# Nanobody variants against a Saprospirales monooxygenase

The target was an antibiotic biosynthesis monooxygenase from a Saprospirales bacterium, possibly a single domain of the protein, and the binder was a 123-residue nanobody (VHH).

Target sequence: MIKRIVKLRIRLEEQETFKALFLQSKSTIQSFDCYHVECLQAIDNPYIFFTYSHWASVEALNEYRNSDEFATIWKKTKALFGDRAEAWSTEEVITRDNK

Starting nanobody: QVQLQESGGGLVQAGGSLRLSCAASERPVEDFTVGWFRQAPGREREFLAQIRKRKDRPYYAESVKDRTTISRDNAKNTVYLEMNNLNADDTGIYFCAATERRFTRNAERYAYWGQGTQVTVSS

The site comprised the target's helical residues T28, Q30, S31, E59, A60, E63, D68 and E69, along with loop residues F32 and D33. In the starting design, the nanobody's CDR2 faced the acidic helical residues, and its CDR3 ran along the target from Q30 to D33. Numbering is sequential along each chain and follows no antibody scheme.

All structures and outcomes here were computed, and no affinity was measured. Each variant was made from the best design up to that point, called the baseline, and compared with it.

## 1. R101N

The CDR3 substitution R101N was predicted to improve binding. The arginine had hydrogen-bonded to the backbone of target Q30, whereas the shorter, neutral asparagine rested against target S31. Nearby, nanobody R105 gained a backbone hydrogen bond to target D33. A smaller residue may have let the loop settle more closely against the target. R101N entered the baseline.

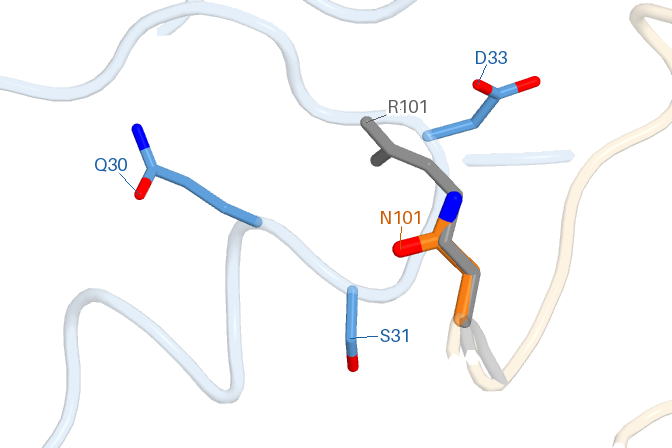
R101N beside target Q30, S31 and D33, with the old side chain in gray, the new one in orange and target residues in blue. These views use one predicted model apiece and draw its polar contacts as dashes; only those that persist from model to model count as bonds in the text.

## 2. F103I

With F103I in CDR3, predicted affinity decreased sharply. F103 had made backbone-to-backbone hydrogen bonds with target S31 and D33 while packing against target F32, E59, A60 and E63. Isoleucine kept the hydrogen bonds but no longer reached E59 or A60. In CDR2, R57 lost its salt bridge to target E63, and Y59 lost its contact with target E59. The broad aromatic ring probably filled a space that a branched aliphatic chain could not, supporting its neighbours as well. The baseline kept F103.

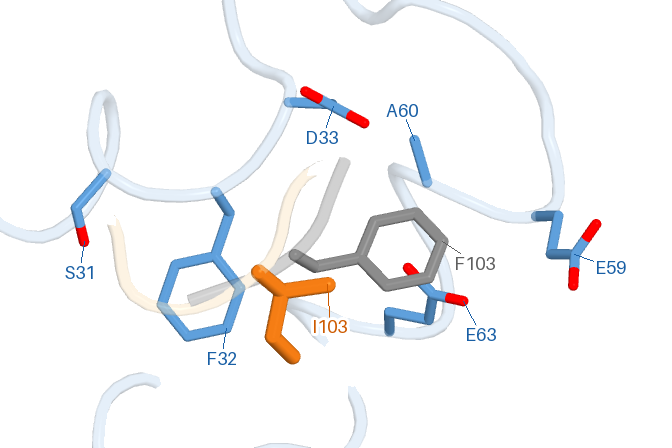
F103I with target S31, F32, D33, E59, A60 and E63.

## 3. N101R+N106L

The CDR3 pair N101R+N106L came out behind in the prediction. Arginine at 101 recovered the hydrogen bond to the target's Q30 backbone and still lay against S31. N106 had only grazed target D33, and leucine made similarly faint contact with target D33 and A56. The result agreed with the earlier preference for asparagine over arginine, although the leucine's share could not be separated. Neither substitution was retained.

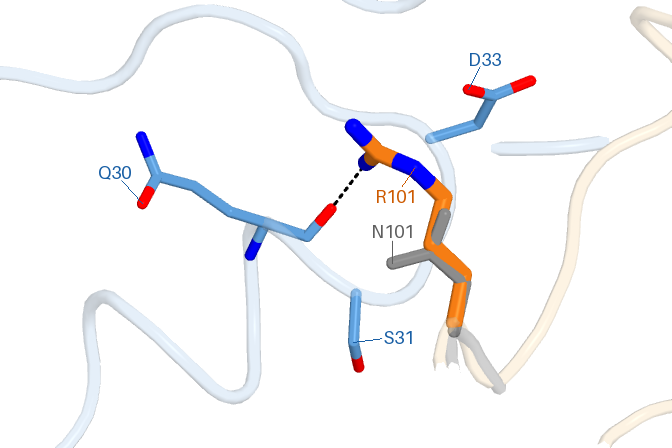
N101R with target Q30, S31 and D33.

## 4. F103L+R105E

The modelled interface deteriorated greatly with F103L+R105E, both in CDR3. Leucine preserved the backbone hydrogen bonds at 103 and touched target F32, D33 and E63, but like isoleucine it left E59 and A60. Glutamate at 105 kept the backbone hydrogen bond to target D33 while bringing negative charge to an acidic surface. Poorer packing and charge repulsion were both plausible causes, and the pair was dropped.

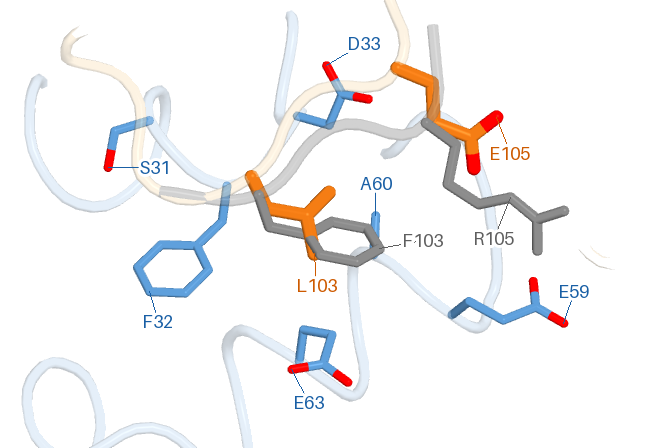
F103L+R105E with target S31, F32, D33, E59, A60 and E63.

## 5. T104N

T104N was expected to reduce affinity severely. The threonine, in CDR3, had hydrogen-bonded to target D33, and the variant could not be placed on the target with confidence. Asparagine can also donate hydrogen bonds, so polarity alone seemed insufficient; threonine's short reach and branched shape may have mattered. T104 stayed.

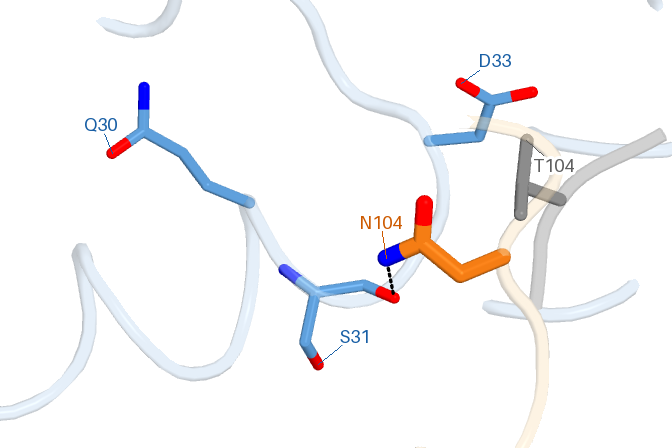
T104N near target Q30, S31 and D33.

## 6. T104H

T104H fell far behind the baseline in the prediction. No reliable binding orientation emerged, leaving no new contacts to interpret. A bulky imidazole may have been unable to fit where the threonine met target D33. The baseline was unchanged.

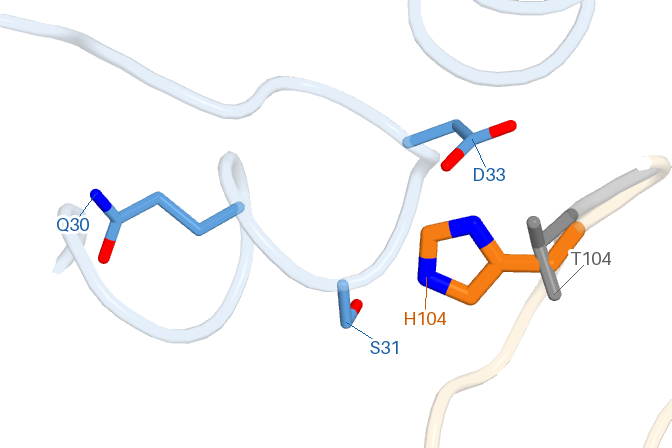
The T104H variant laid onto the baseline's pose, with target Q30, S31 and D33.

## 7. R52P

In CDR2, R52P was predicted to impair binding heavily. R52 had formed a salt bridge with target E69, and the proline variant had no dependable docked structure. Proline removes the positive charge and also restricts the backbone, either of which could have been responsible. It was discarded.

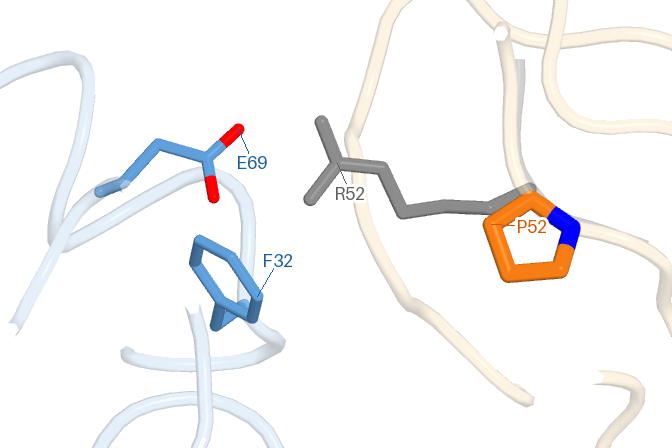
R52P with target F32 and E69.

## 8. R52W+R109F

Predicted affinity decreased steeply with R52W+R109F. Tryptophan at 52 lay against target F32 in place of the salt bridge to E69. In CDR3, R109 had both packed against target D33 and paired with its charge, whereas phenylalanine contacted target Y35. The new aromatic contacts apparently did not make up for the lost charge pairs, though the cost could not be divided between the positions. Both arginines remained.

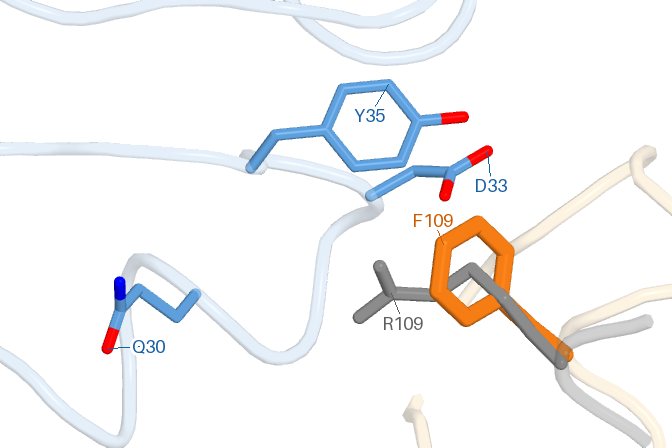
R109F with target Q30, D33 and Y35.

## 9. R57F+N101D

R57F+N101D came out far behind in the prediction. In the baseline, R57 of CDR2 formed a salt bridge with target E63, and N101 touched target S31. The variant's placement was too uncertain to assign contacts. Removing a positive charge and adding a negative one may together have weakened attraction to the acidic site. Neither was carried forward.

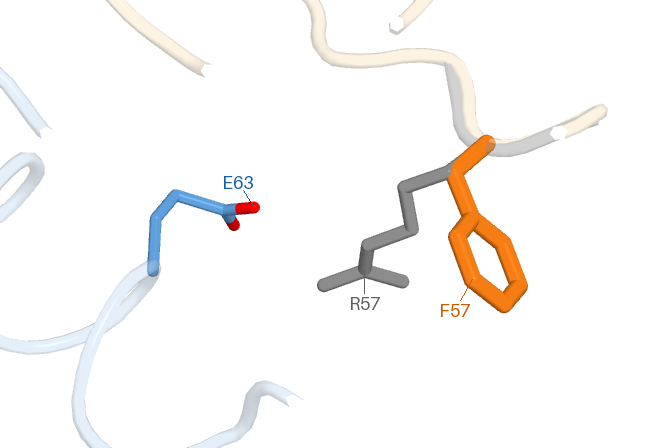
R57F near target E63, with the variant laid onto the baseline's pose.

## 10. Y59W+F103L

Y59W+F103L was expected to reduce affinity substantially. Nanobody Y59, in CDR2, had rested on target E59 and E63, which F103 also contacted. With both replaced, no convincing complex was obtained. Leucine again removed the ring at 103, and tryptophan may have crowded the same patch, but neither was tested alone. The baseline stood.

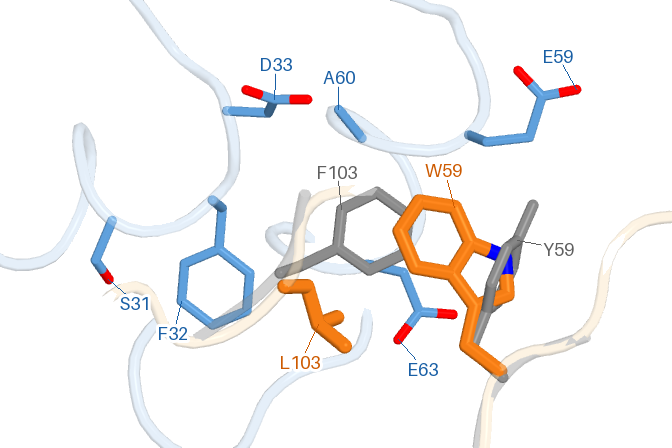
The Y59W+F103L variant laid onto the baseline's pose, with target S31, F32, D33, E59, A60 and E63.

## 11. N101L+R105K

The modelled interface improved with N101L+R105K in CDR3. Leucine lay against target S31 as asparagine had, now offering a nonpolar surface. At 105, the backbone hydrogen bond to target D33 gave way to a salt bridge between lysine and target E59. Better packing or the new charge pair could have explained the gain, and this variant alone did not distinguish them. Both substitutions joined the baseline.

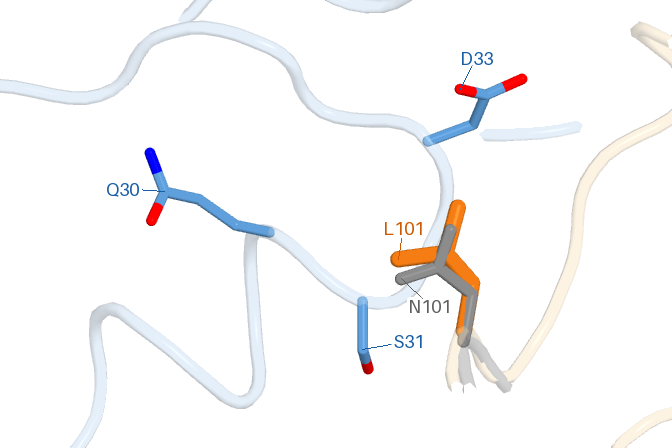
N101L with target Q30, S31 and D33.

## 12. L101R+R102G

L101R+R102G was predicted to impair binding severely. While L101 had touched only target S31, its CDR3 neighbour R102 had hydrogen-bonded to S31 through backbone and side chain, packed against S31 and F32, and formed a salt bridge with target E69. The variant yielded no trustworthy pose. Arginine at 101 had been compatible with docking in the starting design, so the loss of the R102 side chain and glycine's added flexibility were the likelier causes. The pair was set aside.

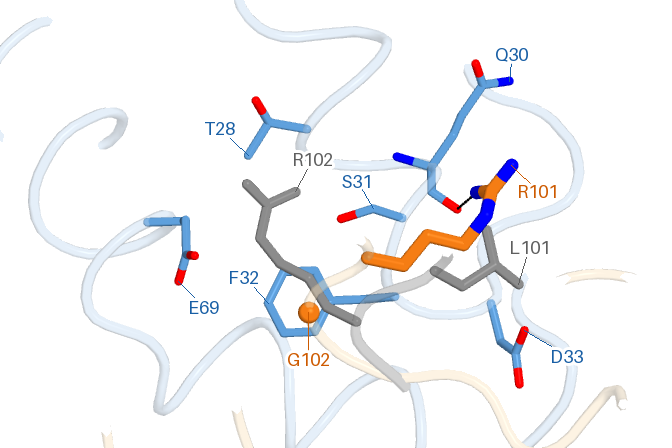
L101R+R102G with target T28, Q30, S31, F32, D33 and E69.

## 13. F103D

F103D brought a large decrease in predicted affinity. The variant could not be docked reliably. Aspartate lacks the ring that had packed against target F32 and A60, and it would have placed a carboxylate near target E59 and E63, probably adding repulsion to the loss of packing. F103 was kept.

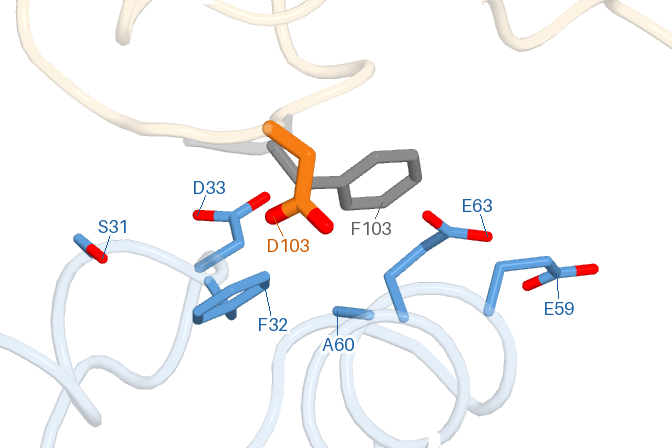
The F103D variant laid onto the baseline's pose, with target S31, F32, D33, E59, A60 and E63.

## 14. F103Y+R109K

F103Y+R109K was expected to reduce affinity. Tyrosine reproduced the phenylalanine's backbone hydrogen bonds and packing partners, consistent with a ring suiting this position. Lysine at 109, however, touched target Y35 instead of pairing with D33, and nanobody K105 lost its salt bridge to target E59. Those losses may have accounted for the decline, although a cost from the tyrosine hydroxyl could not be excluded. Neither substitution was adopted.

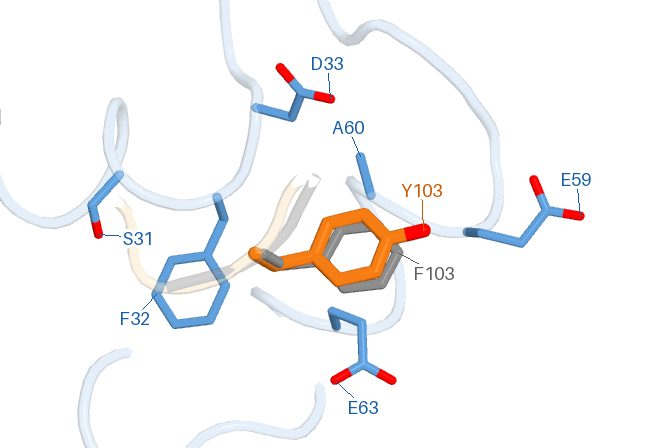
F103Y with target S31, F32, D33, E59, A60 and E63.

## 15. T104Y

With T104Y, the modelled interface deteriorated drastically. In this baseline, T104 both hydrogen-bonded to and packed against target D33. As with asparagine and histidine, the variant's position on the target was left uncertain. Every replacement tried was larger than threonine, which suggested that room here was limited. The threonine was retained.

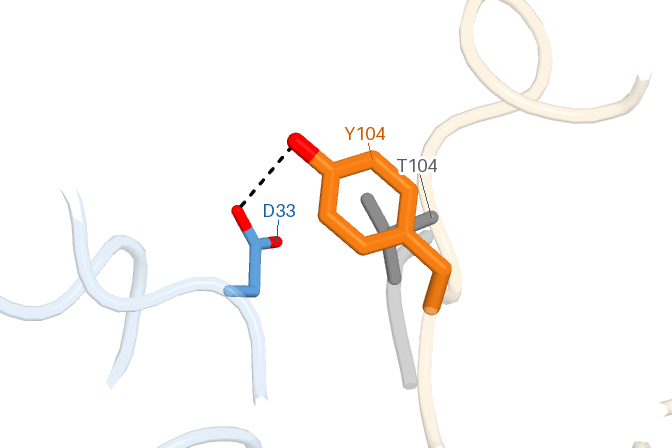
T104Y beside target D33.

## 16. K105R

K105R left predicted affinity essentially unchanged. Arginine maintained the salt bridge to target E59 and also packed against that residue, so either basic side chain appeared to serve. Because this reversed half of variant 11 without erasing its gain, N101L was probably the main source of that improvement. The baseline kept K105.

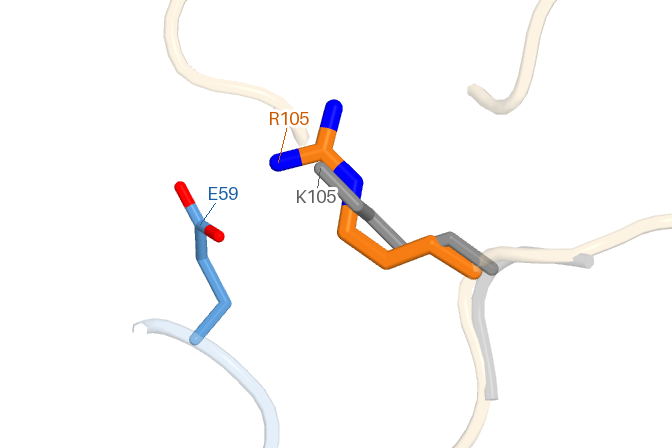
K105R beside target E59.

## 17. R52K+K55R

The CDR2 exchange R52K+K55R came out behind in the prediction. Lysine at 52 still paired with target E69 and added contact with F32, while arginine at 55 paired with target D68 just as lysine had. With charge and salt bridges preserved, the contacts did not explain the decline. The exchange was not kept.

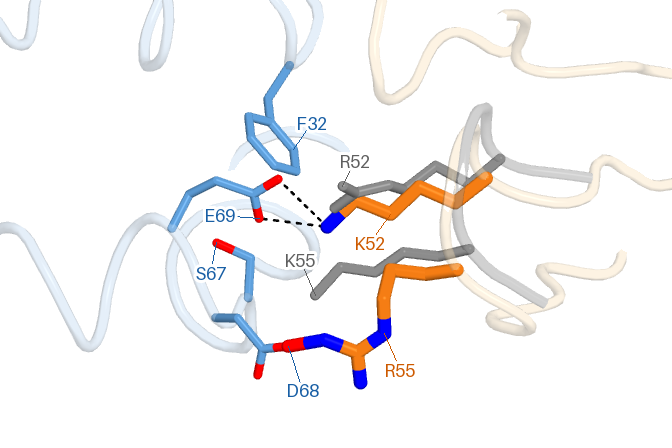
R52K+K55R with target F32, S67, D68 and E69.

## Final design and what the target favors

The best design was variant 11, which differed from the start by R101L+R105K. It came out far ahead of the starting nanobody in the prediction, and its interface was modelled with confidence.

Final nanobody: QVQLQESGGGLVQAGGSLRLSCAASERPVEDFTVGWFRQAPGREREFLAQIRKRKDRPYYAESVKDRTTISRDNAKNTVYLEMNNLNADDTGIYFCAATELRFTKNAERYAYWGQGTQVTVSS

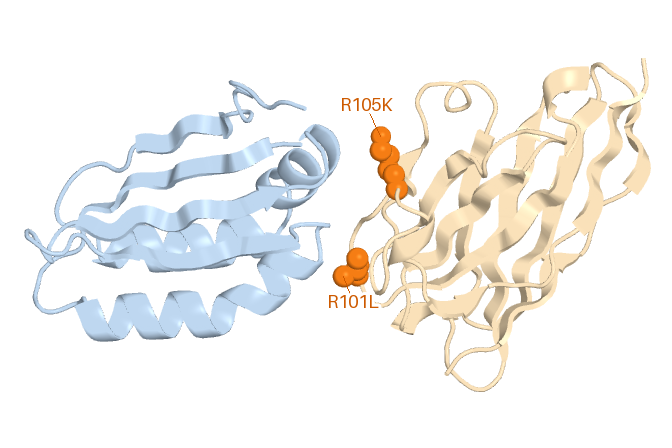
The whole final complex, with the target in pale blue, the nanobody in pale orange and the side chains that differ from the start as orange spheres.

The predictions favored a CDR3 whose backbone paired with target S31 and D33 through R102 and F103. Position 103 was best served by phenylalanine, reaching from target F32 across to E59, A60 and E63, with nanobody Y59 packed on the same glutamates. Position 104 favored a compact threonine hydrogen-bonded to target D33. At 101, a neutral side chain against target S31 was preferred to arginine, with leucine apparently the best of those tried.

Around this core, the predictions favored basic residues facing the target's carboxylates: R52 and R102 at E69, K55 at D68, R57 at E63, R109 at D33, and either lysine or arginine at 105 facing E59. Several of these were changed only in pairs, so their individual weights remained uncertain.

The changes the predictions disfavored were losing the ring at 103, enlarging 104, introducing acidic residues at the interface, and replacing salt-bridging arginines with uncharged residues. Even swaps between lysine and arginine were shown to be neutral in the model only at 105.